Fitting a nanobody to a loop surface of a YtkA-like protein

How can one binder satisfy greasy side chains, exposed backbone and a positive charge at once? This site, on a YtkA-like domain-containing protein from unclassified Hydrogenophilales, is mostly loop, with leucines, methionine and proline set among histidines and an arginine. Covering the nonpolar parts displaces water, and any polar group buried along the way needs a new partner.

Target sequence: MHRMVFLFLLSLQGMAWAEPAALNPATLDAASHATRAGLYRITLHPPVPIHLNQYQTWGVYVEDAAGLVVDKARVELSADMPAHGHGLLASPQVSAGSAPGRYRVEGLRFHMPGHWEIKVQVSRAGKHDELVLPIELE

Starting nanobody (VHH): QVQLVESGGGLVQAGDSLRLSCAASGRTLDLYDLGWFRQAPGKERERVASIFRTGGNTDYADSVKGRFTISRDNAKRTLYLQMNTLKPEDTAVYYCAAWDRDFNDYWGQGTQVTVSS

Backbone model:
């Protein structure tokens, strides 16, 4: 009986009880995504292909709400597997990329297939916001 | 498959040190990526430290860097967590965990660490 209660809490987002479909990693670079408070738009650029248990570098592109490049931000990327109760075993490192608004996230290693939530945090000039994107890795 | 058993938890005062041990049976530790996790009441489980099978590199959560040290002794099949300068915020059940190359994860039952102010 009460197991259905947590599903109804999820249904506060609509009549469908299904969670939003996880994004295909191969199409992550096809669109920007707004951060939670709307301060930024973020585009992710993973390598093709993504292999489990291999260190990889992702690109991150950051614009503000007006579409202007956000340079010199502190960008952090992490990932968790909510169903497993753990996430990345190594902390990735972020550095400035090849152009303003571009950042490199090195040392990403996904040790398991399945449902991951990618979290990107951006801080600049006293403002902070985050993006959470679900992805499915195979 | 490996079985993991934690020990060394207890009640200590802020500023104290404590060493946790995780005994492994069945398989040698160098076959696994290894980690310590912790969970305080009402909070999600969080990673504390990792030590990787290739190269023995380590990684730490920001909240414990400089205070905690993960290590392993493959001959004794034991994983360690040395916890220095303990804070009340470190109060949690601590778990050791292992991941093999076939995407299996193995977890201990946990050991309680309580740090009083």
């Amino acid at each position: 009986m009460h197991r259905m209660v947590f599903l109804f809490l999820l249904s506060l987002q609509g009549m469908a009880w299904a969670e939003p479909a996880a994004l295909n990693p191969a199409t992550l670079d096809a669109a920007s995504h707004a951060t939670r408070a709307g301060l930024y738009r973020i585009t992710l650029h993973p390598p093709v292909p993504i292999h489990l248990n291999q260190y990889q570098t992702w690109g991150v592109y950051v614009e503000d709400a007006a579409g202007l490049v956000v340079d010199k931000a502190r960008v952090e990327l992490s990932a968790d597997m909510p169903a497993h109760g753990h996430g990345l075993l190594a902390s990735p490192q972020v550095s400035a990329g090849s152009a303003p608004g571009r950042y490199r996230v090195e040392g990403l290693r996904f040790h398991m297939p399945g449902h991951w939530e990618i979290k990107v945090q951006v801080s600049r000039a006293g403002k902070h916001d985050e993006l959470v994107l679900p992805i499915e890795l195979e | 498959q490996v079985q993991l058993v934690e020990s060394g938890g207890g009640l200590v005062q802020a500023g104290d040190s404590l060493r946790l041990s995780c005994a492994a049976s069945g398989r040698t530790l160098d076959l696994y990526d290894l980690g310590w996790f912790r969970q305080a009441p009402g909070k999600e489980r969080e990673r504390v430290a990792s030590i990787f099978r290739t190269g023995g590199n380590t990684d730490y959560a920001d909240s414990v860097k400089g205070r905690f040290t993960i290590s392993r002794d493959n001959a004794k099949r034991t994983l360690y967590l040395q916890m220095n300068t303990l804070k009340p915020e470190d109060t949690a059940v601590y778990y050791c965990a292992a991941w093999d190359r076939d995407f299996n994860d193995y977890w201990g039952q946990g050991t309680q660490v309580t740090v009083s102010s």

All structures here are computed, as is every verdict on whether binding rises, falls or holds; nothing is measured. Residues are numbered sequentially along each chain, without an antibody numbering scheme. Each round mutates the parent, the best design so far, and is compared with it.

At the outset, the binder's CDR3 loop lies against target L52, H86, L89 and H111 to P113. CDR2 meets target L89 to S91, and CDR1 reaches target R109. In the binder's framework, F37 and W107 touch target H86, while R45 and R47 supply hydrogen bonds.

1. Binder R53 sits near the like charge of target R109, and binder F103 rests against target L52 and P113. What does R53N+F103Y do? The modelled interaction gets stronger, and this variant becomes the parent. The new asparagine makes no lasting contact, while Y103 keeps the old ring's partners and adds target M112. Less repulsion, fuller packing or both could be responsible.

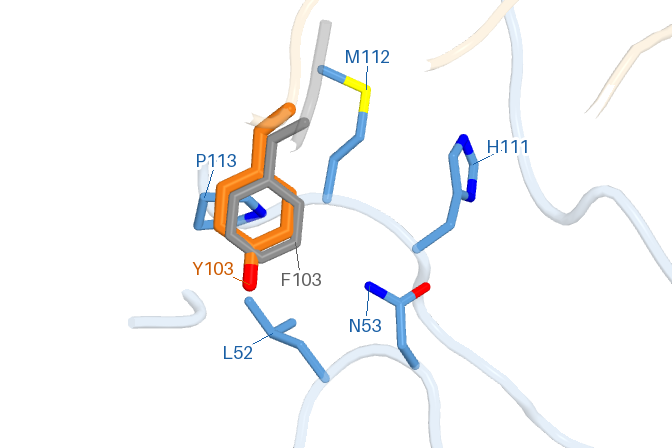
F103Y near target L52, M112 and P113, with the old side chain gray, the new one orange and target residues blue. Dashes in these pictures mark polar contacts in a single prediction; the discussion ignores those that don't recur across predictions.

2. Binder D33 forms a salt bridge with target R109. Binder W99 hydrogen-bonds to target H86 and lies against H86, L89, H111 and M112. How does D33E+W99T fare? The modelled interaction gets much weaker, and the binder cannot be placed with confidence. Glutamate keeps the charge but reaches farther, and threonine is probably too small to replace tryptophan's broad ring.

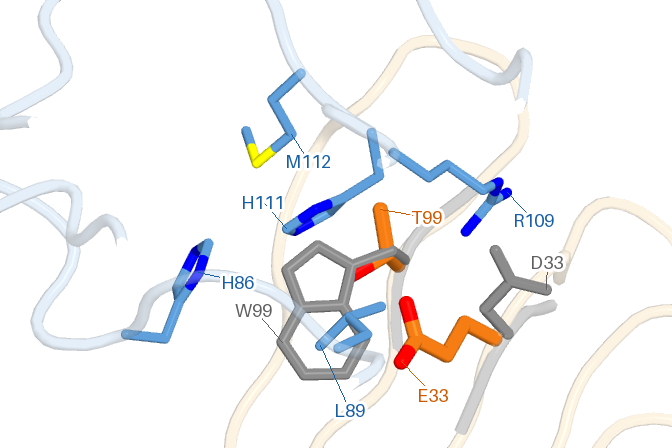
D33E+W99T laid onto the parent's pose, with target H86, L89, R109, H111 and M112.

3. Binder F52 touches target L89 and A90, and binder Y103 covers target L52, M112 and P113. What happens when F52M+Y103L makes both aliphatic? A far weaker modelled interaction results, with no reliable pose. Both side chains remain hydrophobic, which suggests that shape matters at one or both positions.

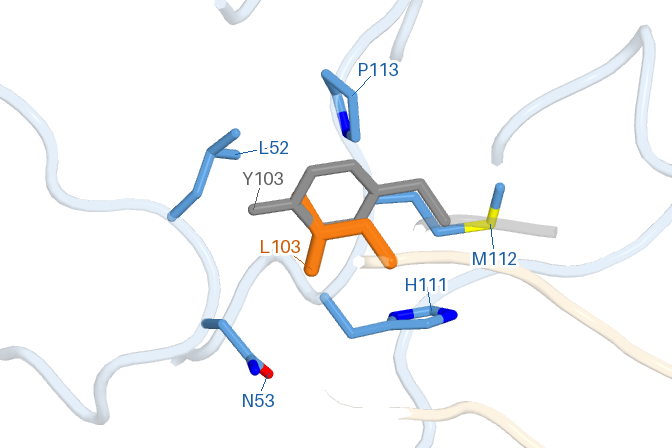
Y103L beside target L52, M112 and P113.

4. Next to F52's patch on target L89 and A90, binder D59 touches A90 and hydrogen-bonds to the backbone of target S91. What follows from F52L+D59N? The modelled interaction gets weaker, so the parent stays. The new leucine meets target L89 and R109, and N59 still touches A90 but loses the backbone bond. Elsewhere, binder D33 gains contact with L89, binder R47 loses its bond to the L89 backbone, and binder W107 leaves target H86. The lost hydrogen bonds plausibly outweigh the gains.

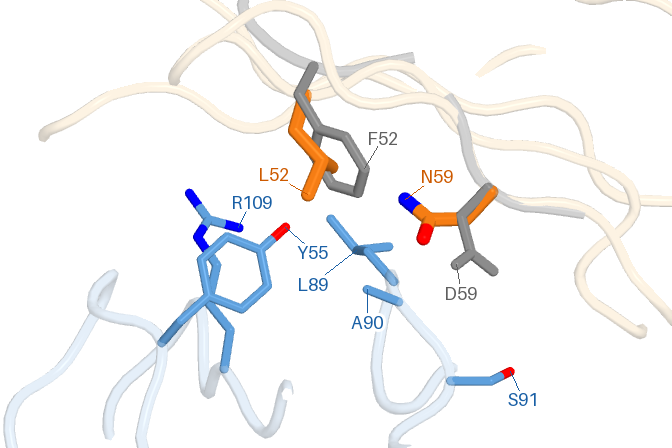
F52L+D59N with target L89, A90, S91 and R109.

5. With binder D33 paired to target R109 and binder Y103 against target L52, M112 and P113, what is the effect of D33L+Y103H? The modelled interaction weakens sharply, and no dependable arrangement emerges. Leucine cannot form the salt bridge, and histidine offers a smaller, more polar ring to a greasy patch. Either could be costly.

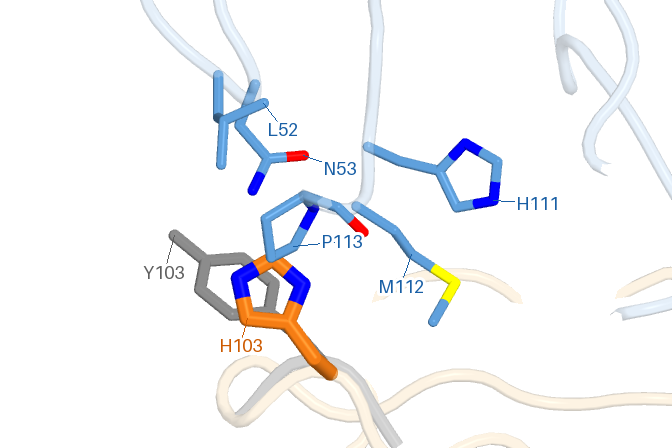
Y103H superimposed on the parent's pose, near target L52, M112 and P113.

6. D33R+Y103G alters the same binder positions, the partners of target R109 and of the patch around target P113. How does it compare? Again the modelled interaction is far weaker, and the placement is uncertain. Arginine would face another positive charge, while glycine removes the packing side chain and may loosen CDR3.

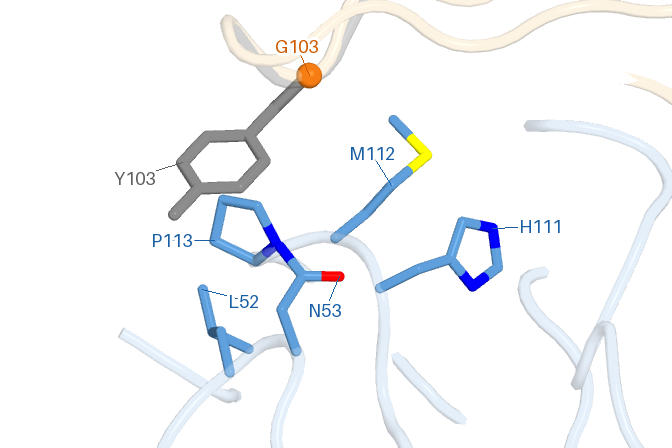
Y103G laid onto the parent's pose, with target L52, M112 and P113.

7. Binder S50 touches target L89 and hydrogen-bonds to its backbone, while binder D59 bonds to the backbone of target S91. What comes of S50Y+D59I? The modelled interaction gets much weaker, leaving no trustworthy pose. Tyrosine may be too bulky for serine's place, and an isoleucine side chain cannot hydrogen-bond.

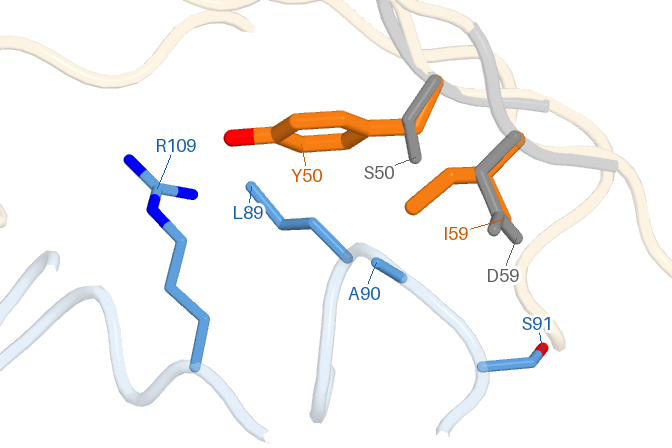
S50Y+D59I overlaid on the parent's pose, beside target L89, A90 and S91.

8. Binder D59 meets target A90 and S91, whereas binder D105 only grazes target H84 and H86. What does D59S+D105Y bring? It makes the modelled interaction far weaker, with the binder's position unresolved. Serine may fall short of the S91 backbone, or tyrosine may crowd the histidines. The mutations also remove negative charge from the binder.

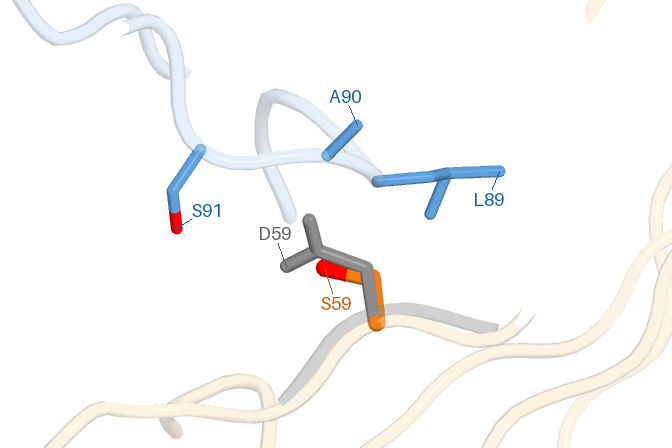
D59S placed in the parent's pose, near target L89, A90 and S91.

9. Binder F52 and D59 together cover target L89 to S91. Where does F52P+D59E leave the design? Its modelled interaction is much weaker, and no convincing complex forms. Proline may distort CDR2. Glutamate preserves the charge, but its extra carbon may misplace the carboxylate.

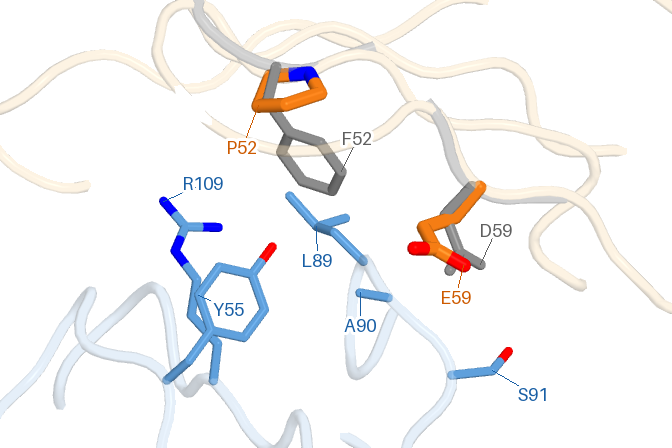
F52P+D59E laid onto the parent's pose, with target L89, A90 and S91.

10. Binder Y32 has no lasting contact with the target, and binder F52 lies against target L89 and A90. What is the result of Y32K+F52V? The modelled interaction gets stronger, and this design takes over as parent. K32 rests against target N53 and hydrogen-bonds both to it and to the backbone of target H111, although it sits near the positive R109. V52 only brushes target Y55 and R109. Binder D33 now touches target L89, and binder Y103 adds contact with H111 and a hydrogen bond to target N53. The new polar network probably outweighs the repulsion, though the smaller valine may also let the loops settle.

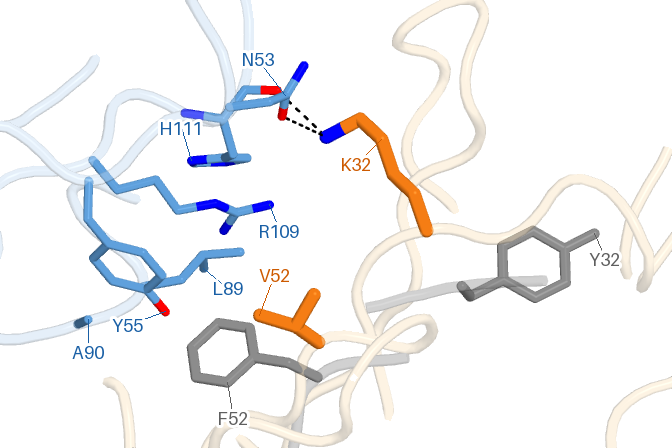
Y32K+F52V among target N53, Y55, L89, R109 and H111.

11. Neither N53 nor T54 of the binder keeps in contact with the target. What does N53R+T54S do to the new parent? The modelled interaction becomes far weaker, and the binder shifts position. Neither new residue makes a lasting contact, so the contacts do not explain the loss. One possibility is that the restored arginine adds unwelcome positive charge, now that binder K32 already lies near target R109.

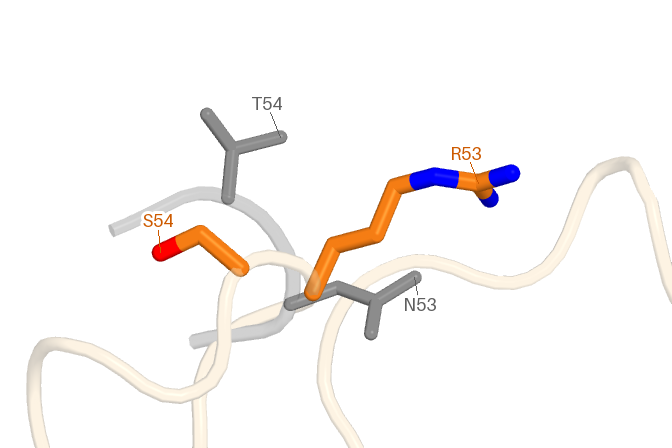
N53R+T54S, with no target residue close enough to be drawn.

12. Binder D33 touches target L89 and pairs with R109, while binder V52 skims target Y55 and R109. How does D33Y+V52P turn out? Here the modelled interaction gets much weaker, without a credible pose. Tyrosine gives up the salt bridge and adds bulk, and proline may again strain CDR2.

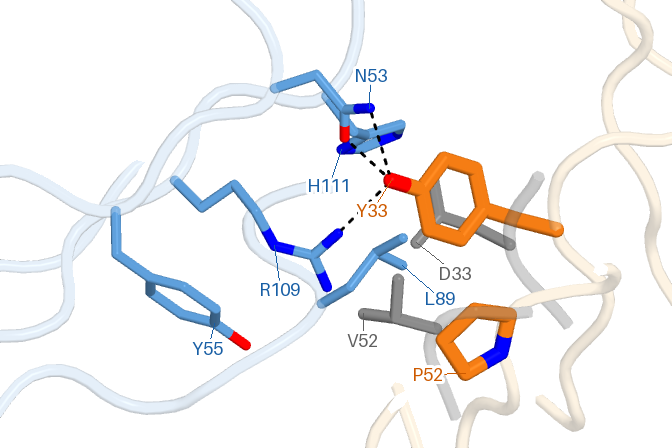
D33Y+V52P with target Y55, L89 and R109.

13. Binder T28 makes no persistent contact. Binder Y103 lies against target L52, H111, M112 and P113 and hydrogen-bonds to target N53. What about T28W+Y103F? The modelled interaction weakens greatly. F103 keeps the packing but loses the hydrogen bond, and W28 finds no lasting partner. This points to the tyrosine hydroxyl, although an indirect effect of tryptophan on CDR1 cannot be excluded.

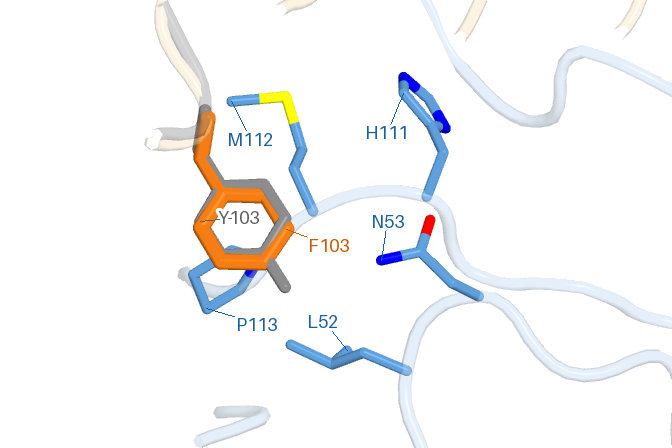
Y103F beside target L52, N53, H111, M112 and P113.

14. Binder D59 bonds to the target S91 backbone, and binder Y103 to target N53. What happens with D59Y+Y103L? The modelled interaction is much weaker than the parent's, and its geometry is uncertain. Leucine lacks both ring and hydroxyl, while tyrosine at 59 probably cannot reproduce aspartate's short reach to the backbone.

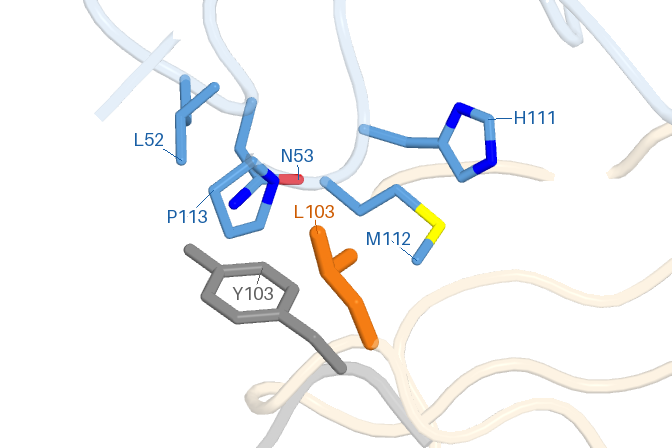
Y103L overlaid on the parent's pose, near target L52, N53, H111 and P113.

15. Binder V52 lightly contacts target Y55 and R109, and binder D59 meets target A90 and S91. What do the rings of V52Y+D59Y do? They leave the modelled interaction far weaker, with no reliable placement. Phenylalanine occupied position 52 in earlier parents, so losing D59 is the likelier cause, though the space at 52 may have changed since K32 arrived.

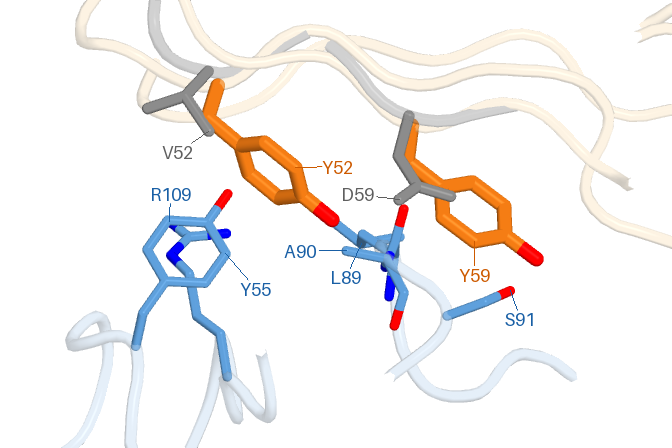
V52Y+D59Y laid onto the parent's pose, with target Y55, L89, A90, S91 and R109.

16. D59N+Y103E replaces the binder's partner for the target S91 backbone and its ring over target L52 and H111 to P113. Which way does it go? The modelled interaction gets much weaker, and no pose can be trusted. N59 lacked the backbone bond in round 4, and glutamate would press a charge against a largely nonpolar patch, probably adding to the cost.

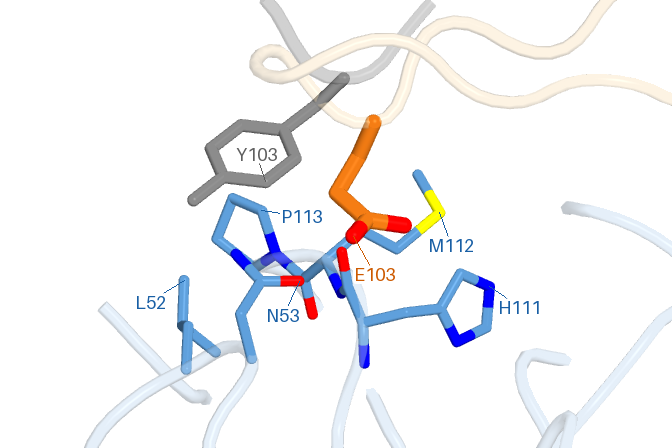
Y103E superimposed on the parent's pose, beside target L52, N53, M112 and P113.

17. Binder D33 pairs with target R109, and binder S50 bonds to the target L89 backbone; both touch L89. What if D33T+S50D moves the negative charge from 33 to 50? A much weaker modelled interaction follows, with no well-defined complex. Threonine cannot form a salt bridge, and aspartate at 50 may be poorly solvated beside the leucine.

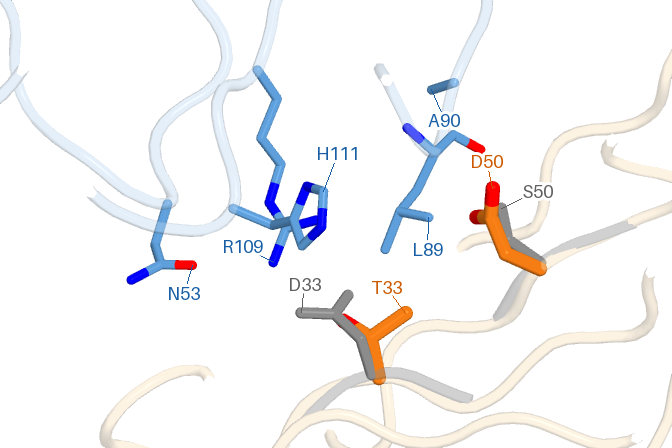
D33T+S50D laid onto the parent's pose, with target L89, A90 and R109.

The best design overall comes from round 10 and carries Y32K+F52V+R53N+F103Y. Its modelled interaction is far stronger than that of the starting nanobody, and its interface is predicted with moderate confidence.

Final nanobody: QVQLVESGGGLVQAGDSLRLSCAASGRTLDLKDLGWFRQAPGKERERVASIVNTGGNTDYADSVKGRFTISRDNAKRTLYLQMNTLKPEDTAVYYCAAWDRDYNDYWGQGTQVTVSS

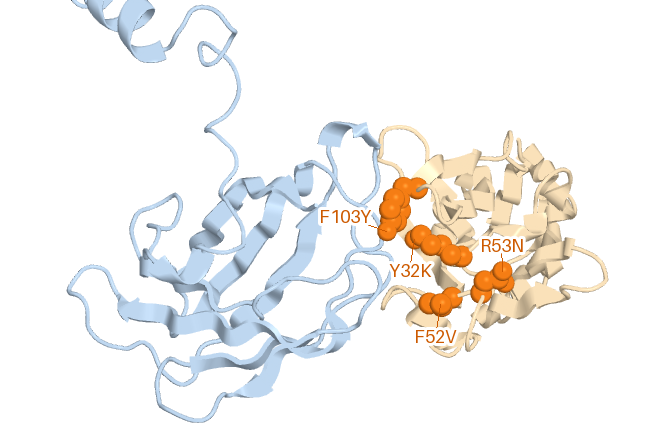
The whole final complex, with the target pale blue, the binder pale orange and side chains that differ from the start as orange spheres.

What does this target want from a binder? Every mutation is tested alongside another, so each preference is an inference. The predictions favor large aromatics in CDR3: W99 over target H86, L89 and H111, and Y103 over target L52 and H111 to P113, with its hydroxyl available to target N53. In CDR1 they favor K32, which reaches target N53 and the H111 backbone, next to D33, a short acid for target R109.

Along target L89 to S91, they favor compact hydrogen-bonding side chains, the binder's S50 and D59. Binder position 52 can be as small as valine, and 53 appears better neutral. Framework F37, R45 and R47, never varied, complete the interface at target H86, G85, and L89 and S91 respectively.

The predictions argue against replacing binder D33 or D59, even with glutamate, and against shrinking W99 or taking the ring or hydroxyl from Y103. They also disfavor bulk or charge at binder position 50, proline at 52 and arginine at 53.